User: How can a nanobody grip a site made largely of small and hydrophobic side chains on helices, edged by loops and a few charges? The target is a LuxR-family regulatory protein from Nonomuraea.

Target: MRVDDAAFESVFTSLSKREIEVMDLIADGESNGQIARRLFLSEKTVKNHVNRIYAKLGVDSRVTAIGLWRSRHQ

Starting nanobody: QVQLQESGGGLVQPGGSLRLSCAASGRTDGIYLTSWFRQAPGKEREFVAVAIRKTGRAFYADSVQGRFTVSRDDAKNTVYLQMNSLKPEDTAVYYCAITALVPGARFETYWGQGTQVTVSS

Predicted starting complex, target first:
Amino acid sequence: MRVDDAAFESVFTSLSKREIEVMDLIADGESNGQIARRLFLSEKTVKNHVNRIYAKLGVDSRVTAIGLWRSRHQ
Amino acid sequence: QVQLQESGGGLVQPGGSLRLSCAASGRTDGIYLTSWFRQAPGKEREFVAVAIRKTGRAFYADSVQGRFTVSRDDAKNTVYLQMNSLKPEDTAVYYCAITALVPGARFETYWGQGTQVTVSS
């Protein structure tokens, strides 16, 4: 485990269980529409989750969010 | 690419306070996280605190929550760790670290050299 993993984990623990579920699907490459269908949510609801995830993580793009999320599994 | 200079360590009595500084120079664009870690003799380096550069939101290890506070001065590219109510178990070398976004949506962490904090009567 990398020495800075604990810093990343502290940031990640700010996400709710639903937000973790949504972020996992984002990292798997699913679109908001696909996530909405999978989780039985409206696309608007998924977009709101995605916006909250980005705000909590302090990132401003999907690519960066995915890169950050995947770095915790190295 | 990023150089870090820590300062402010020293000897202090239990219950005392110290403020550590970490000045960053070099390529400071792309900073995502600023963190503090510490390492006591014979122990592994442990997490102390982290702040998200964009929002300023901070997170702390349970052992320091309520006693330590991070802050920053963006004009000086400097982060601070205010340490209050110090205890002998806070004795350690304290390291600052900066995690930066680099090409390819990847993150790299750069470390300072450390500054000694000793809490002893």

Advisor: It has to fit nonpolar surfaces together while finding partners for the polar groups it buries. All structures and binding effects here are computed, not measured, and may be mistaken. Numbering runs sequentially along each chain, with no antibody scheme. Mutations are in the binder, and each design is compared with the incumbent, the best so far.

User: Rank Y32W+A105S against the starting design: which binds more strongly?

Advisor: The starting design is predicted to. In CDR1, Y32 hydrogen-bonds to the target's L57 backbone and packs against V59 and L68. Tryptophan keeps the bond but trades V59 for F8. In CDR3, A105 rests on target V63, which serine only grazes. Either mutation could be responsible.

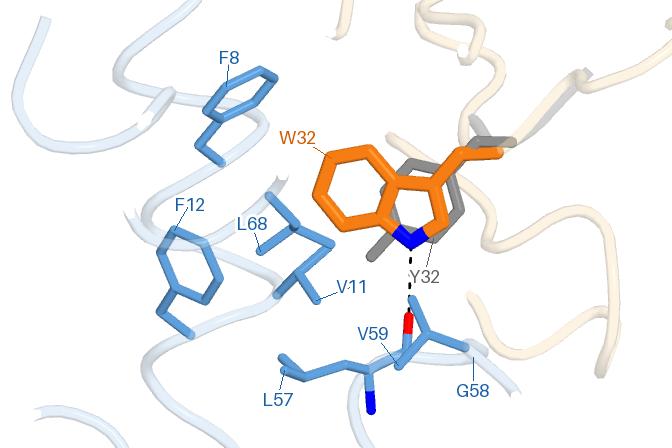
Y32W near target F8, L57, V59 and L68, with the old side chain gray, the new one orange and target residues blue. Each close-up shows one of several predicted models, with close polar atoms joined by dashes; the text goes by what most predictions agree on, which may be fewer bonds.

User: K54Y+L101Y would impair recognition of the target. True?

Advisor: True, severely so in the prediction. K54 in CDR2 forms a salt bridge with target D60, and L101 in CDR3 lies against T64. Tyrosines remove the charge and add bulk, but no reliable pose emerges to show which matters.

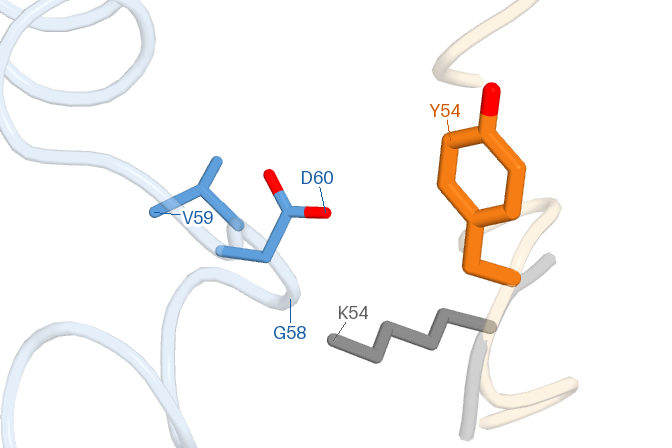
K54Y near target G58, V59 and D60.

User: What's the binding outcome of L33I?

Advisor: A large predicted reduction. Both side chains touch target F8 from CDR1, though framework F37 loses target D4. Isoleucine branches closer to the backbone and may fit less well, but the contacts hardly explain so large a drop.

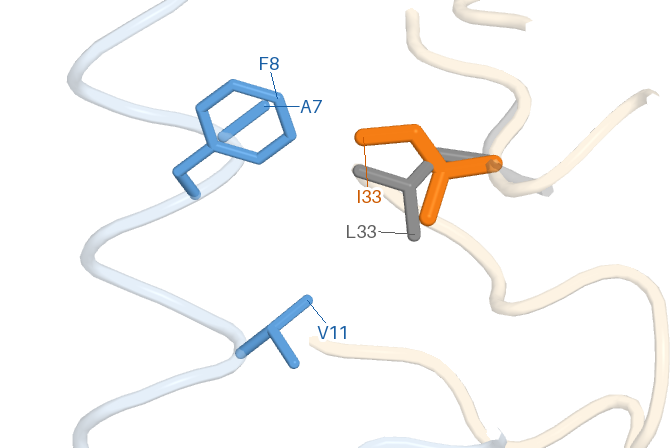
L33I near target A7, F8 and V11.

User: Which direction does affinity move with Y32F+F59L?

Advisor: Sharply downward, as modelled, with no trustworthy pose. The pair removes Y32's hydroxyl and the CDR2 ring that covers target S10, V11 and S14. Their separate costs are unclear.

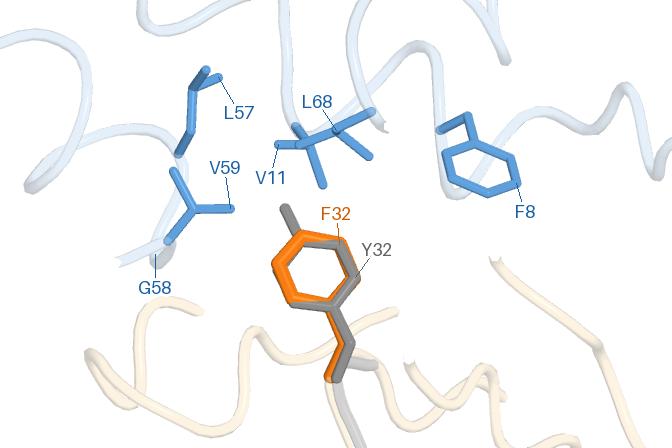
Y32F near target L57, V59 and L68.

User: Could Y32F alone give a tighter hold?

Advisor: No, a looser hold is expected. The ring still meets target V59 and L68, but merely leans on L57 without the backbone hydrogen bond, and binder F37 loses D4. The hydroxyl probably helps anchor the ring. This milder loss suggests F59L adds damage in the pair.

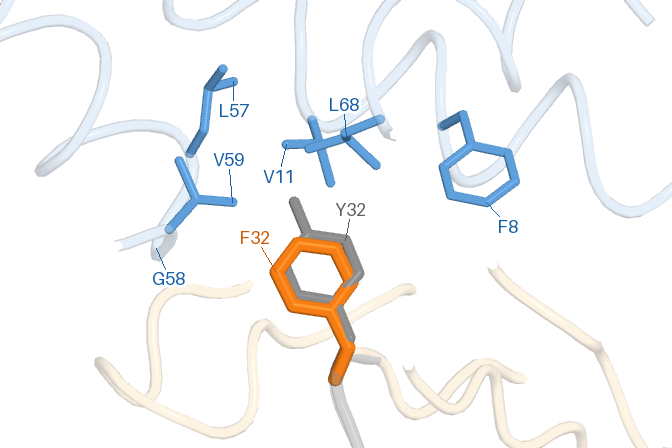
Y32F near target F8, L57, V59 and L68.

User: With Y32R, would you call the binder stronger or weaker?

Advisor: Much weaker, by prediction, and it cannot be placed confidently. Arginine can donate hydrogen bonds, but a flexible, charged chain is probably a poor substitute for a ring against target V59 and L68.

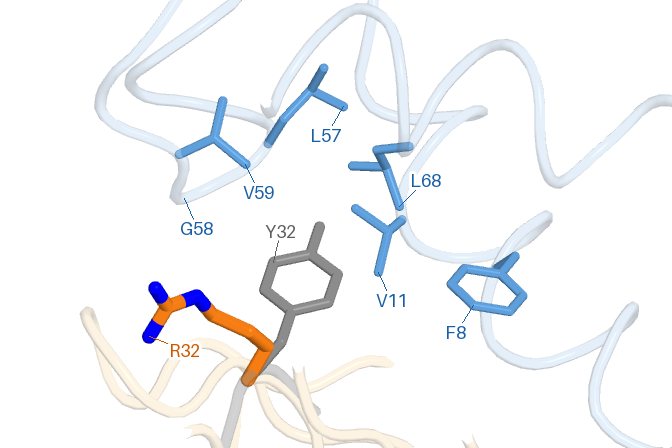
Y32R laid onto the earlier design's pose, near target L57, V59 and L68.

User: Rank G30N against the incumbent.

Advisor: The variant appears stronger in the prediction and becomes the incumbent. Neither residue at this CDR1 position keeps steady contact with the target, so contacts don't explain the gain. Replacing glycine might restrain the loop.

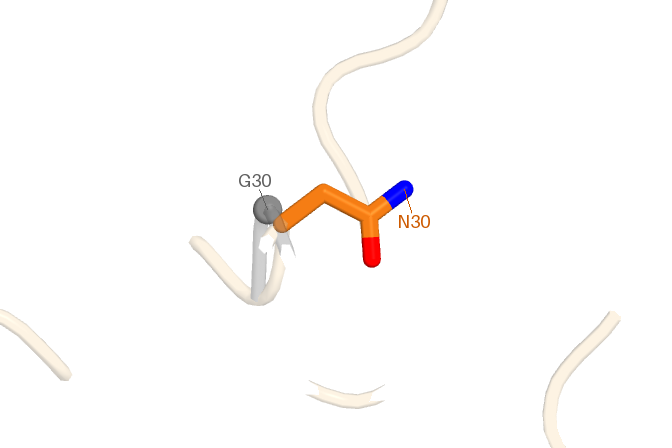
G30N, with no target residue close enough to draw.

User: F107D would impair recognition. True?

Advisor: True, the predicted damage is large. In this incumbent, F107 of CDR3 packs against target L68 and makes a backbone hydrogen bond to R2. Aspartate yields no credible pose, plausibly because it brings a charge to a hydrophobic surface.

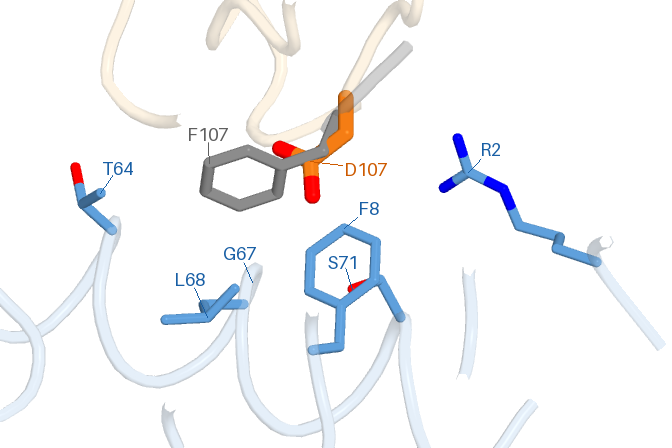
F107D laid onto the earlier design's pose, near target R2, F8 and L68.

User: What's the outcome of Y32W alone?

Advisor: A reduction in computed binding. Tryptophan retains target F8, L68 and the L57 backbone bond but gives up V59. Binder F47 and T109 also lose packing on S10 and D4, respectively. The larger ring seems to disturb the fit even with the bond intact.

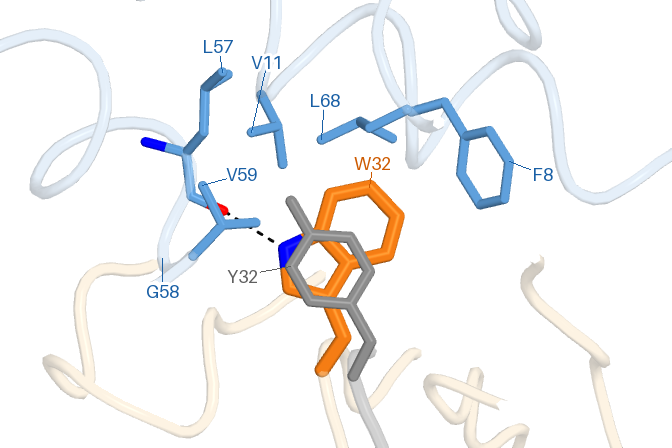
Y32W near target F8, L57, V59 and L68.

User: Which way does affinity move with T55N+V102L?

Advisor: Upward, as predicted, and both join G30N in the incumbent. In CDR2, T55 only brushes target A55 and G58, whereas asparagine hydrogen-bonds to the backbone of A55 and K56. Binder I52 gains target L57, and binder R57 gains K56. Position 102 in CDR3 has no lasting contact either way. The amide suits exposed backbone at a helix end, though its share of the gain isn't isolated.

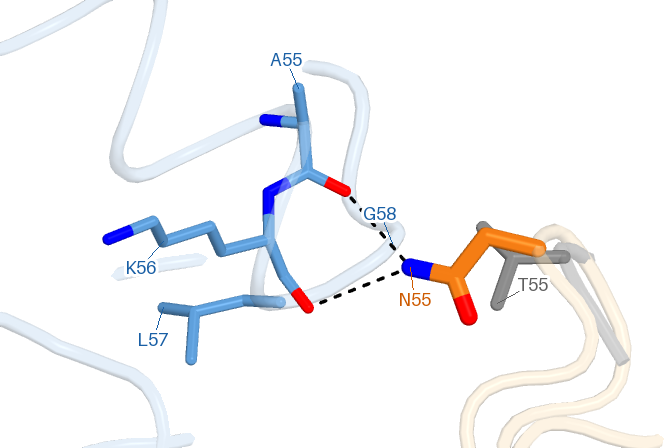
T55N near target A55, K56, L57 and G58.

User: Could F107Y tighten the hold?

Advisor: No, the modelled hold loosens. F107 now sits against target F8, G67 and L68. Tyrosine adds a hydrogen bond to the T64 backbone but leaves F8, while binder F37 loses A7. The bond apparently fails to repay the lost packing.

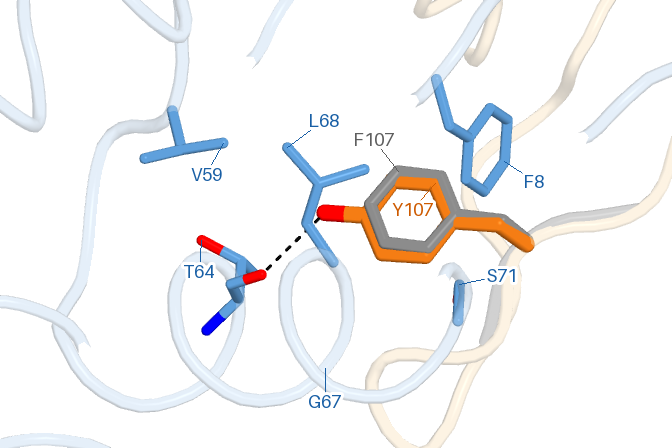
F107Y near target F8, T64, G67 and L68.

User: Would K54L make a stronger or weaker binder?

Advisor: A far weaker one is predicted. Here K54 rests on target G58 without the D60 salt bridge. Leucine adds V59, and binder R57 gains a bond to the K56 backbone, but N55 loses its own bond there and I52 leaves target L57. A hydrophobic substitute may unsettle CDR2 or forfeit longer-range attraction to D60.

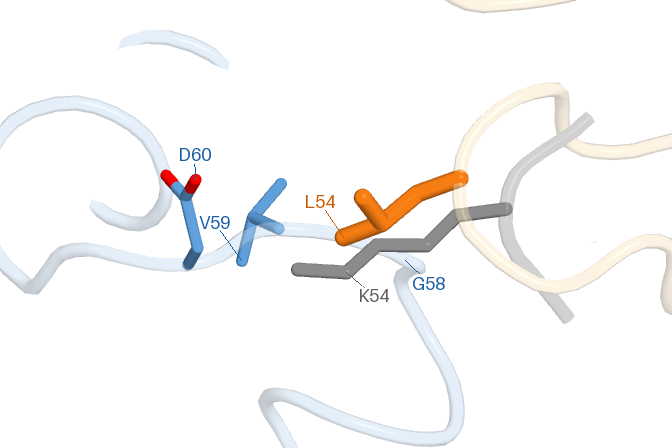
K54L near target G58, V59 and D60.

User: Rank R57K against the incumbent.

Advisor: They look equivalent in the prediction, so the incumbent keeps arginine. Lysine preserves the charge but drops the contact with target K56, suggesting that this CDR2 contact contributes little.

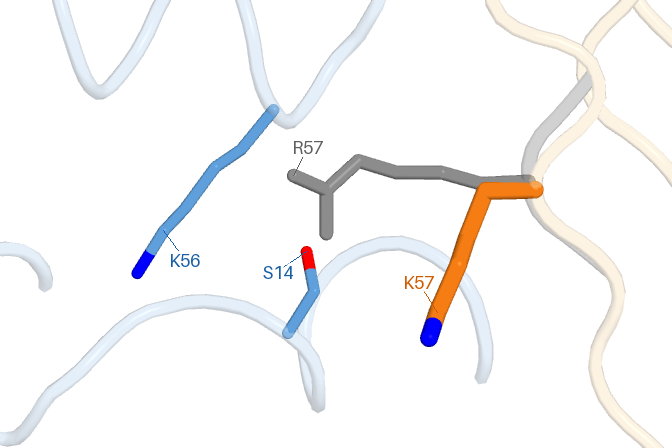
R57K near target S14 and K56.

User: N55T+T109S would impair recognition. True?

Advisor: True, according to the prediction. Threonine forfeits both backbone bonds to target A55 and K56. In CDR3, serine keeps T109's hydrogen bond to target D4 but not its packing. Binder F37 and R57 also lose A7 and K56, respectively. This fits a useful role for N55, though T109S may share the blame.

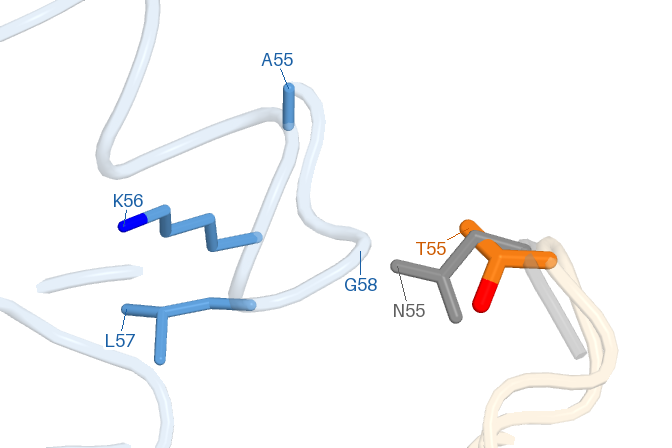
N55T near target A55, K56 and G58.

User: What's the outcome of Y32N+T109E?

Advisor: A steep predicted reduction, with no dependable pose. Asparagine lacks the ring that covers target V59 and L68, and glutamate puts a negative charge where T109 bonds to acidic D4. Either could be costly.

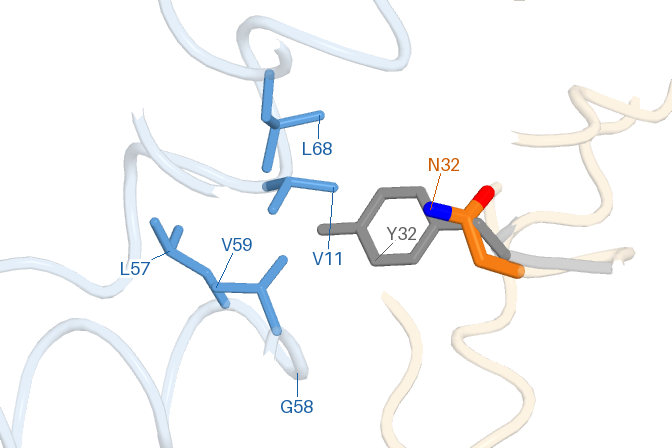
Y32N laid onto the earlier design's pose, near target L57, V59 and L68.

User: Where does affinity go with L101F+F107M?

Advisor: Downward, as computed. Position 101 still meets target T64, while methionine keeps F8 and L68 but misses G67. Binder R57 gains bonds to S14 and the K56 backbone, yet Y32 loses V59, F37 loses A7 and N55 loses its K56 bond. Hydrophobicity alone seems insufficient, though the two mutations can't be separated.

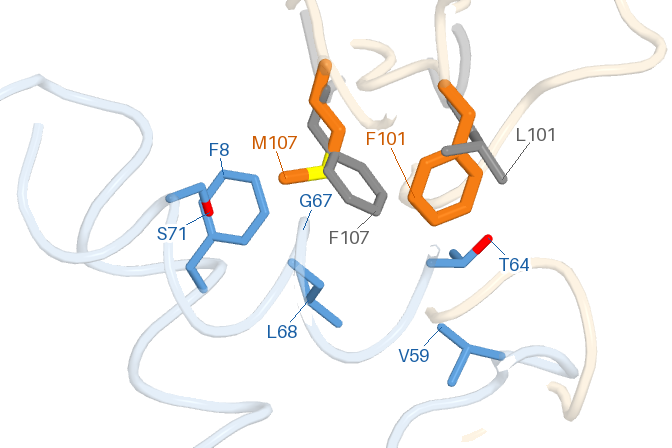
F107M and L101F near target F8, T64, G67 and L68.

User: Could V50P give a tighter hold?

Advisor: No, a much looser one is expected. This CDR2 position still touches target A7, but binder Y32, F47 and R57 lose V59, A7 and K56, respectively. Proline lacks a backbone NH and may distort the strand supporting the binding face.

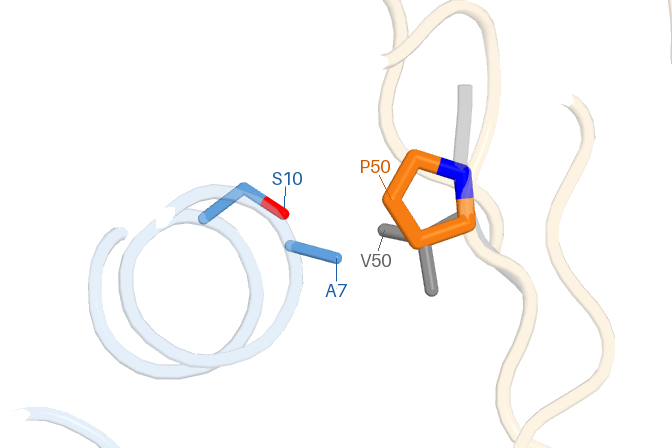
V50P near target A7 and S10.

User: Stronger or weaker with N55W+T109D?

Advisor: Much weaker, by prediction. Tryptophan replaces two backbone bonds with packing on target A55 and G58. Aspartate leaves D4 for R2 and V3, bonding to the V3 backbone and forming a salt bridge with target R72. Binder Y32 slips from V59 to G58, L33 loses V11 and R45 loses V3. The new contacts apparently cannot offset these losses.

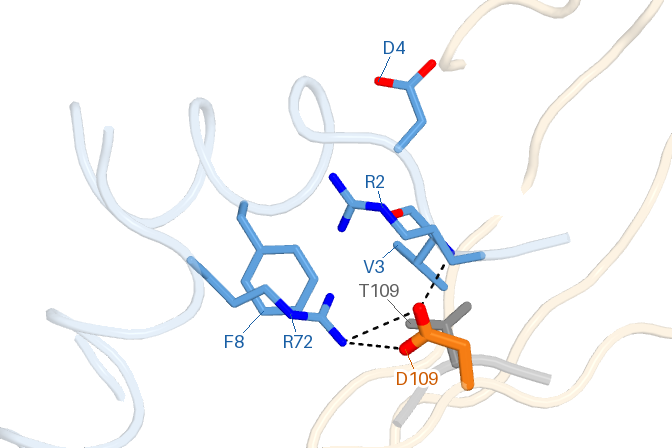
T109D near target R2, V3, D4 and R72.

User: Rank N55R against the incumbent.

Advisor: The incumbent is predicted to bind more strongly. Arginine touches target A55 and keeps that backbone bond, but loses the one to K56. Binder I52, K54 and R57 also lose their target contacts. This single mutation supports the idea that a compact amide seats CDR2.

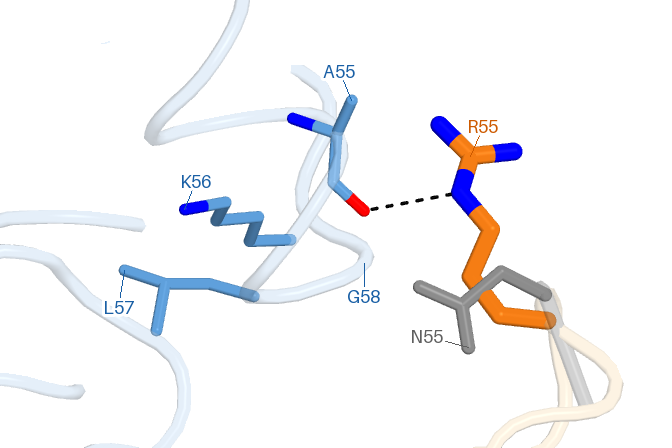
N55R near target A55, K56 and G58.

User: Which design is best overall?

Advisor: G30N+T55N+V102L, which is predicted to bind far better than the start and has a confidently modelled interface.

Final nanobody: QVQLQESGGGLVQPGGSLRLSCAASGRTDNIYLTSWFRQAPGKEREFVAVAIRKNGRAFYADSVQGRFTVSRDDAKNTVYLQMNSLKPEDTAVYYCAITALLPGARFETYWGQGTQVTVSS

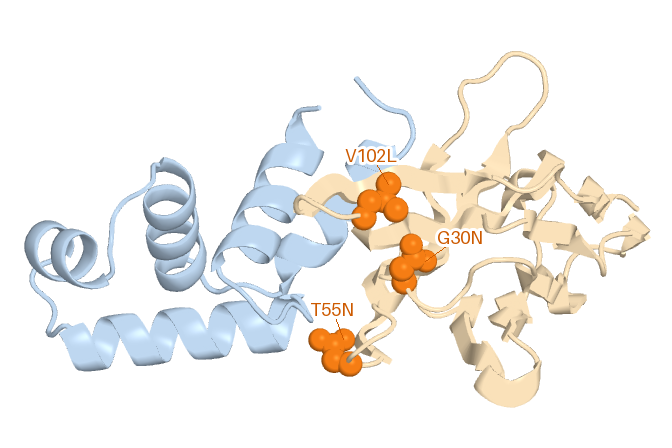
The final complex, with the target pale blue, the binder pale orange and side chains that differ from the start as orange spheres.

User: What does this target want from a binder?

Advisor: The predictions favor closely fitted hydrophobic packing, edged with hydrogen bonds to the target's backbone. Binder Y32 supplies both, with its ring on V59 and L68 and its hydroxyl at L57. Position 107 favors phenylalanine against F8, G67 and L68, and position 55 favors asparagine at the A55 and K56 backbone.

Binder L33, V50 and F59 cover the target's first helix, helped by framework F37 and F47, while T109 offers a small, neutral partner to D4. Lysine is preferred at binder position 54, and either arginine or lysine suits 57. N30 helps without steady contact, and L102's own contribution is unresolved.

The predictions argue against charges at binder positions 32 and 107, isoleucine at 33, proline at 50, leucine at 54 and bulky residues at 55. Acids at 109 are suspect, though they appear only in pairs of mutations. Above all, avoid gaining one contact at the expense of the surrounding fit.